Scientist: The target is a HEPN domain-containing protein from the Microgenomates group.

Target sequence: MNTYISLSSLAMDLDRVSLGLYRKSYKMADRFTQEALKRKKEIDTRKVKPYVAKLLDDMERSLQSRDYVRKAEDALMYSTLFQNAALKSK

Starting nanobody: EVQLVESGGGLVQAGESLRLSCAASGSSLSNRAVGWYRQPPGKQREGVAAIMTSGLIIYAESVKGRFAISKANAKNTVYLQMNSLRPEDTAVYYCKVIKGGRHYWGQGTQVTVSS

This is the structural model for those sequences.
Amino acid sequence: MNTYISLSSLAMDLDRVSLGLYRKSYKMADRFTQEALKRKKEIDTRKVKPYVAKLLDDMERSLQSRDYVRKAEDALMYSTLFQNAALKSK
Amino acid sequence: EVQLVESGGGLVQAGESLRLSCAASGSSLSNRAVGWYRQPPGKQREGVAAIMTSGLIIYAESVKGRFAISKANAKNTVYLQMNSLRPEDTAVYYCKVIKGGRHYWGQGTQVTVSS
């Protein structure tokens, strides 16, 4: 498993969650929420820095929010943080 | 549209402190995700600190314990208190706000830490 690819893919999944919520395309948002959670389970936490492992747990909790505006905003923040983490993993 | 203006950067010596401000207009910062990022010379932009919509505060490991993010909703301003500065903290610092599925960035403020 390539950490850069996994974290970059997760960032893209989170972008799509936010886009779906913003557009009120809730089936799209749900699908990419499921993809993000699947991606999280596939990431080997021993191969990422401790703060990235904590971010993964925090992100998972944020995706359970029923406040769609907050969920969408937080998803974009996590997307940026994971993309930055992906770049630093090279 | 949301506009962000950073201030408070400058040239300081290692061990000193700076406080950055990010004044927002065009939207309230109440209950919004806000963050500070930095771009060191010749490197990619990286996250420094964020306040999520829940109020959860996140710090990059390299600044934890030295930097503090806060938000003054009455002044529509987010701050970054930077203590015990090191030369590796040298960067252009940007604030970011997310609204309506869009990222809004400020113009950046330069922080230079000399040894």

Colleague: All structures and effects here are computed, with each outcome resting on a model's assessment of the interface rather than a measurement.

Scientist: Numbering sequentially along each chain, what does R32→K + I58→M do to the nanobody? R32 in CDR1 forms a salt bridge with target E73, and I58 in CDR2 rests against target L55 and Y78.

Colleague: The variant ranks worse, so the starting design remains the template. The model cannot place it reliably, leaving no contacts to explain the drop.

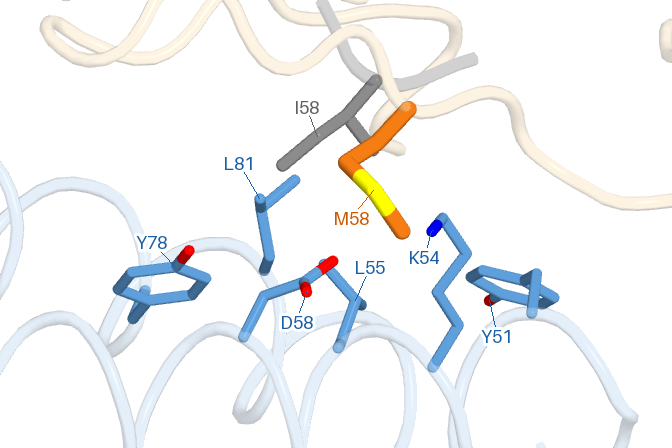
I58→M near target L55 and Y78, with the old side chain gray, the new one orange and target residues blue. The close-ups each come from a single predicted structure, whose polar contacts are dashed; some don't hold up in repeat predictions, and the text doesn't count them.

Scientist: What about A33→P? This CDR1 alanine touches target M77 and makes a backbone hydrogen bond to target E73.

Colleague: Predicted affinity increases, and this becomes the template. Proline gives up the hydrogen bond but lies against both E73 and M77, while binder G100 gains a backbone bond to E73. The ring probably fills this spot better than alanine's methyl group.

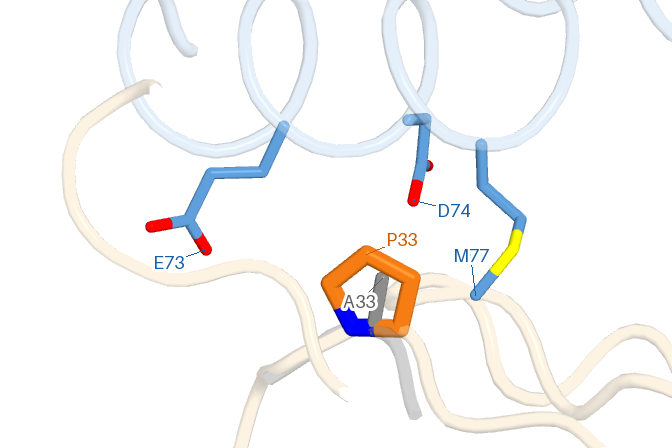
A33→P beside target E73, D74 and M77.

Scientist: Next is P33→T + I98→L. P33 meets target E73 and M77, and I98 in CDR3 touches those two and target L76.

Colleague: That comes out far behind in the prediction, with no dependable binding geometry. Either change could be responsible.

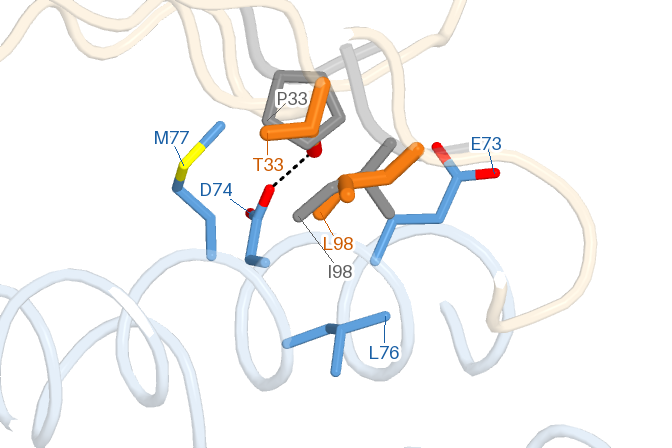
P33→T + I98→L with target E73, D74, L76 and M77.

Scientist: And P33→Q + K96→S? Alongside the proline, this replaces a CDR3 lysine that touches target M77 and hydrogen-bonds to target T80.

Colleague: Predicted affinity is essentially unchanged, so the template stays. S96 makes no lasting contact, but Q33 keeps both of proline's partners and hydrogen-bonds to the E73 backbone. Binder S54 also gains a bond to target D58, so gains may offset losses.

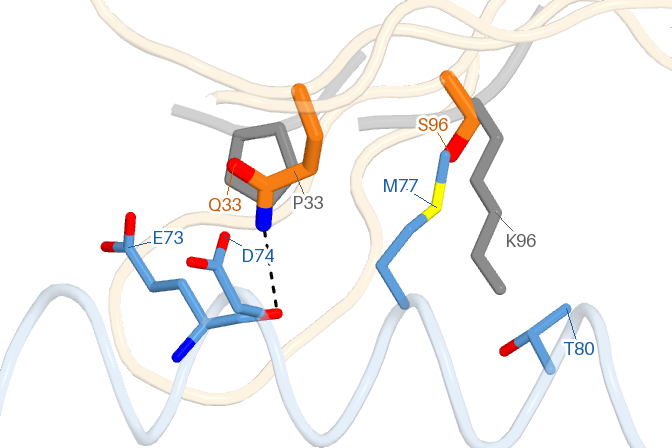
P33→Q + K96→S with target E73, D74, M77 and T80.

Scientist: How does M52→H + G101→V fare? M52 in CDR2 lies against target D74, M77 and Y78, and the backbone of G101 in CDR3 hydrogen-bonds to target Y22.

Colleague: It is predicted to bind far worse, and its placement is uncertain. Histidine may suit that largely hydrophobic patch less than flexible methionine, but the valine could equally be the cause.

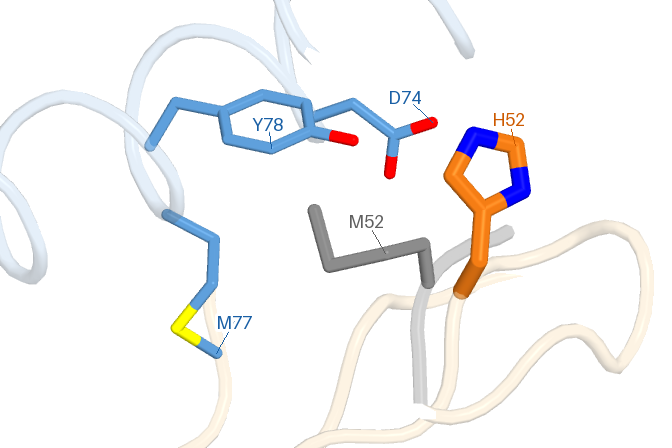
M52→H, laid onto the template's pose, near target D74, M77 and Y78.

Scientist: Take P33→D + I58→F, replacing the proline against target E73 and M77 and the isoleucine against target L55 and Y78.

Colleague: This ranks worse. F58 touches target K54, L55 and D58 but loses Y78. D33 keeps M77 but sits near target D74, and binder R32 ends up near target R70. Repulsion between those like charges plausibly contributes, though neither change is isolated.

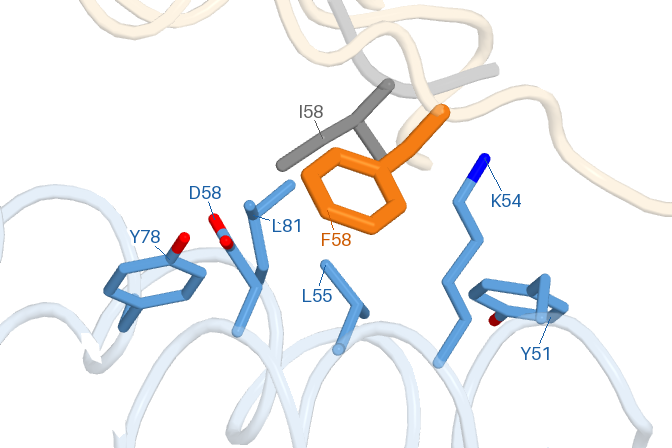
I58→F among target Y51, K54, L55, D58, Y78 and L81.

Scientist: What happens with I98→L alone, where isoleucine contacts target E73, L76 and M77?

Colleague: Predicted affinity decreases sharply, and the model finds no convincing arrangement. Leucine is the same size but branches farther from the backbone, so shape probably matters here beyond hydrophobicity. This change could also account for the drop seen alongside P33→T.

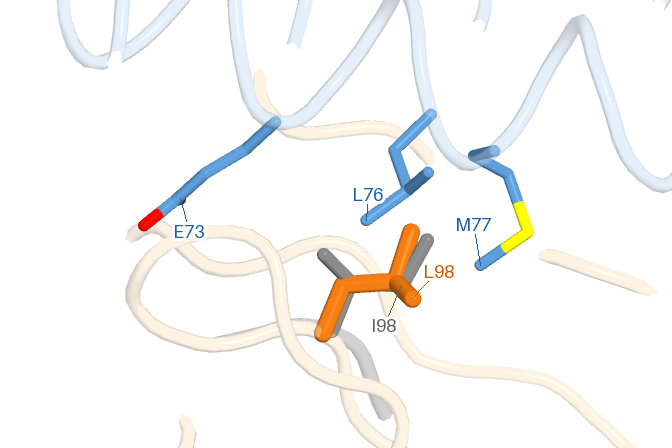
I98→L with target E73, L76 and M77.

Scientist: Then R32→Y + G100→N? Both old residues engage target E73, the arginine by its salt bridge and the CDR3 glycine through its backbone.

Colleague: The pair comes out ahead in the prediction and becomes the template. Y32 rests against E73, N100 keeps the backbone hydrogen bond, and binder G101 adds another to E73. The salt bridge seems dispensable, perhaps because these contacts compensate, but neither change can take the credit alone.

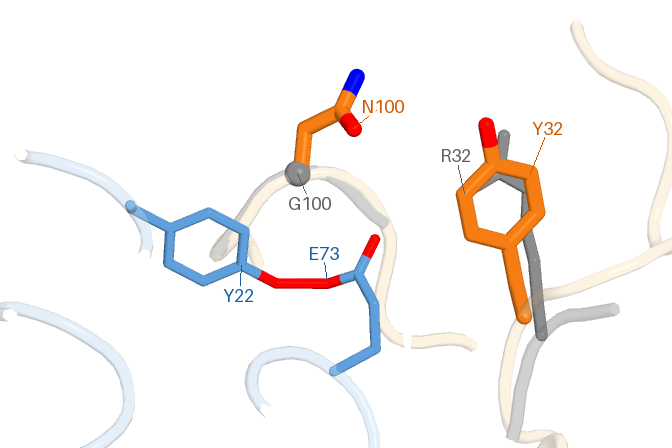
R32→Y + G100→N near target Y22 and E73.

Scientist: Consider K99→Y + G101→D in CDR3. K99 only grazes target E73, while the G101 backbone bonds to target Y22 and E73.

Colleague: The variant ranks far worse and has no trustworthy placement. Trading a positive charge for a negative one in a loop beside E73 could be unfavorable, though there are no contacts to confirm that.

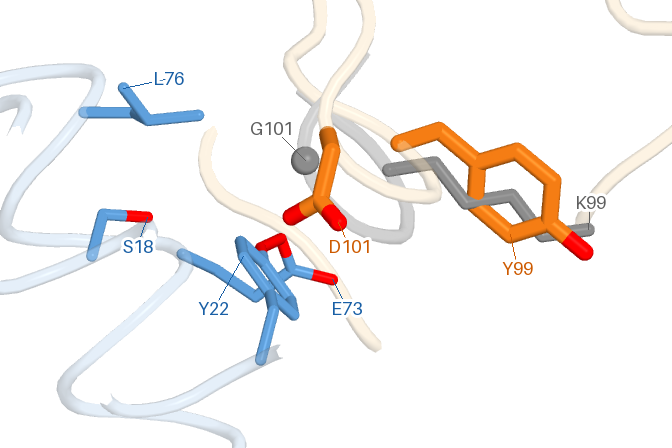
K99→Y + G101→D, laid onto the template's pose, near target S18, Y22, E73 and L76.

Scientist: What does S30→I do? This CDR1 serine has no consistent contact with the target.

Colleague: The ranking is about level, and the template keeps serine. Isoleucine finds no steady partner either, so its extra hydrophobic surface apparently goes unused.

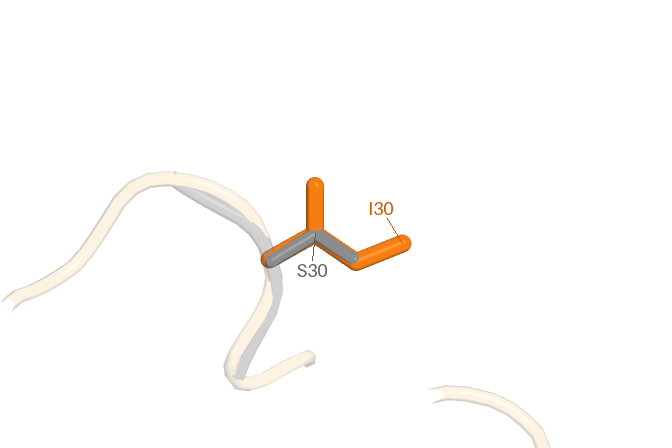
S30→I, with no target residue close enough to be drawn.

Scientist: How about P33→A + G101→S? That replaces the ring against target E73 and M77, and the glycine bonded to target Y22 and E73.

Colleague: Predicted affinity decreases by a wide margin. S101 hydrogen-bonds to target S18 and touches Y22, but the glycine's backbone bonds are gone. A33 retains only M77, and binder N31 loses a hydrogen bond to target R70. Losses in either loop could explain the result.

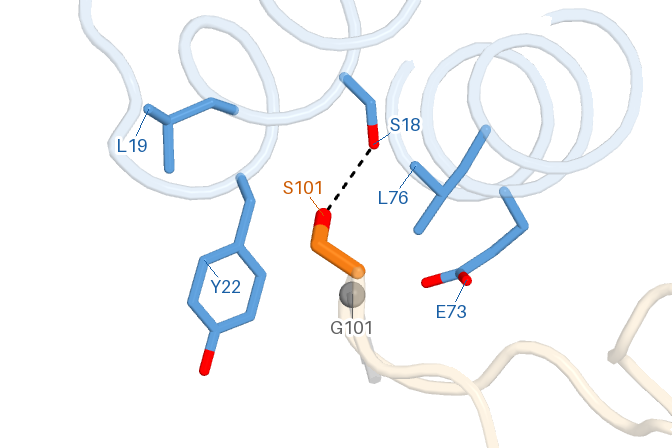
G101→S among target S18, L19, Y22, E73 and L76.

Scientist: And L56→Y + I58→L in CDR2? L56 touches target D58, and I58 sits against target L55 and Y78.

Colleague: It is predicted to bind worse. Y56 still meets D58, but L58 only brushes target L55, Y78 and L81. Looser hydrophobic packing is a reasonable guess, although the tyrosine may contribute.

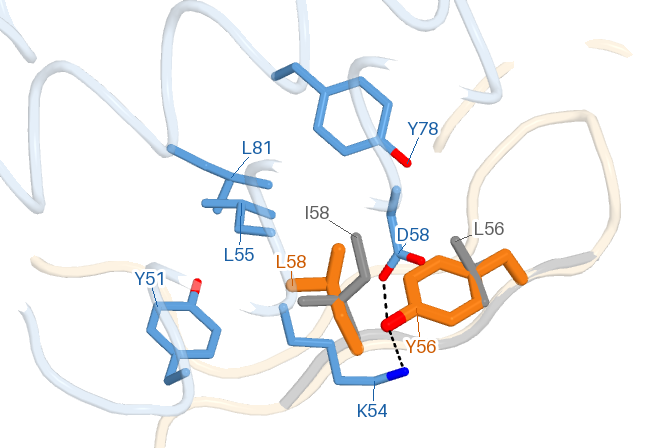
L56→Y + I58→L near target K54, L55, D58, Y78 and L81.

Scientist: What about G101→H alone, again replacing the glycine whose backbone bonds to target Y22 and E73?

Colleague: It ranks better and becomes the template. Those backbone bonds go, but histidine lies against target D15, L19, Y22 and L76 and hydrogen-bonds to S18. Binder N100 now touches Y22 too. A ring that offers both a flat face and polar nitrogens probably suits this mixed patch, covering surface that glycine cannot reach.

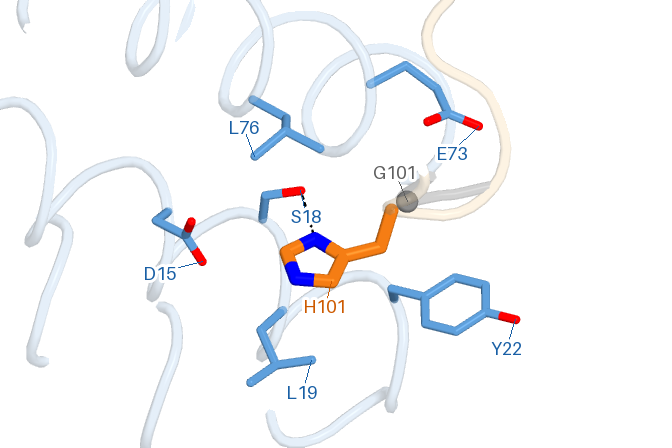
G101→H among target D15, S18, L19, Y22, E73 and L76.

Scientist: On this template, what comes of S30→I, with the serine still making no steady target contact?

Colleague: Predicted affinity hardly moves, and serine stays. Isoleucine again fails to engage, suggesting that this position lies outside the interface.

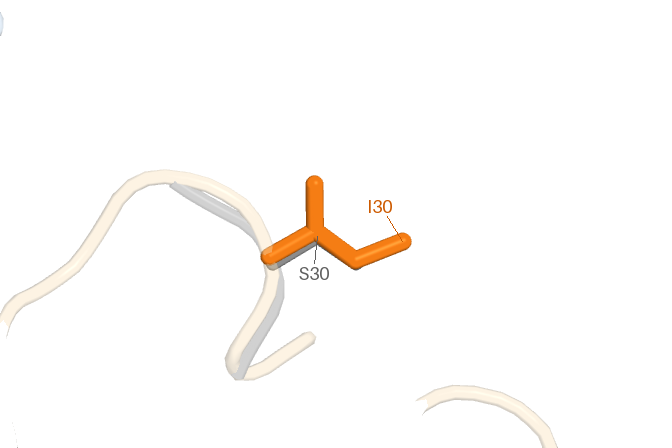
S30→I, with no target residue within drawing range.

Scientist: And P33→A by itself, removing the proline's contacts with target E73 and M77?

Colleague: It comes out far behind in the prediction. Alanine touches only M77, and binder N31 again loses its bond to target R70. Proline likely both fills space and helps position CDR1. The earlier drop with G101→S therefore need not be the serine's doing.

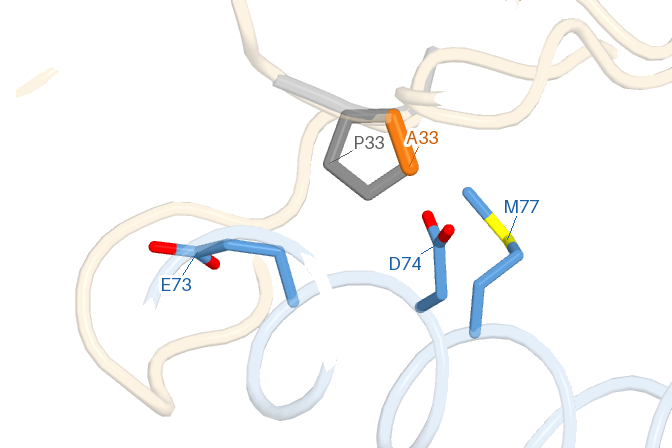
P33→A beside target E73, D74 and M77.

Scientist: What of G35→D + A50→L? G35 in CDR1 makes only glancing contact with target M77, and A50 in CDR2 has no steady partner.

Colleague: This ranks far worse, and the model cannot settle on a complex. Larger side chains might crowd the binding face, or aspartate might put a charge against hydrophobic M77, but both are guesses.

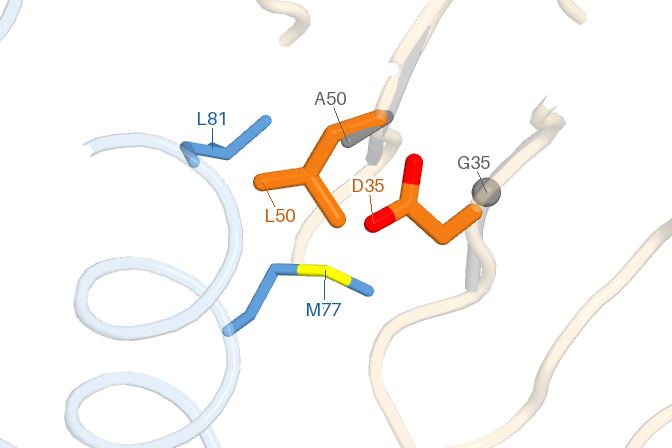
G35→D + A50→L, laid onto the template's pose, near target M77 and L81.

Scientist: Which design is best overall?

Colleague: The template carrying A33→P + R32→Y + G100→N + G101→H. It is predicted to bind far better than the starting nanobody, and its modelled interface is confident.

Final sequence: EVQLVESGGGLVQAGESLRLSCAASGSSLSNYPVGWYRQPPGKQREGVAAIMTSGLIIYAESVKGRFAISKANAKNTVYLQMNSLRPEDTAVYYCKVIKNHRHYWGQGTQVTVSS

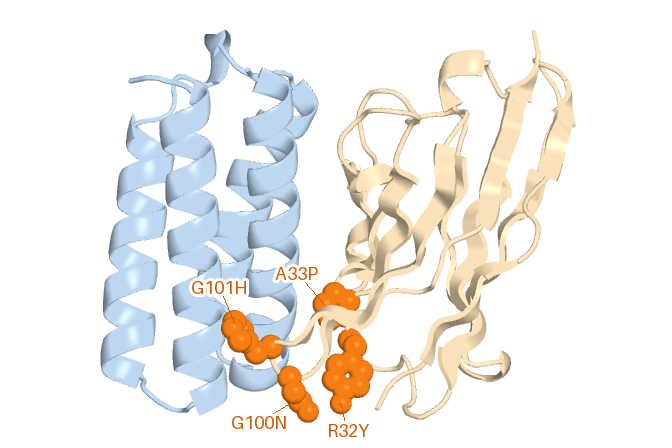
The whole final complex, with the target pale blue, the binder pale orange and side chains that differ from the start as orange spheres.

Scientist: So what does this target want from a binder?

Colleague: The predictions favor close-fitting side chains on the helical surface around target E73, L76 and M77. The clearest preferences are proline over alanine at binder position 33, isoleucine over leucine at 98, and histidine over glycine at 101, reaching target S18, L19 and Y22. Y32 and N100 are favored as a pair, meeting E73 through packing and a backbone hydrogen bond.

In CDR2, the modelled interface uses hydrophobic M52 against target M77 and Y78, I58 against target L55, and polar T53 bonded to target D74. Binder K96 bonds to target T80, though it may be replaceable, and framework E46 forms a salt bridge with target K88.

On evidence from paired changes only, the predictions discourage acidic residues near target E73 and D74, replacing binder I58, and enlarging binder G35 and A50 together. Added hydrophobic bulk at binder position 30, which stays clear of the target, brings no predicted gain.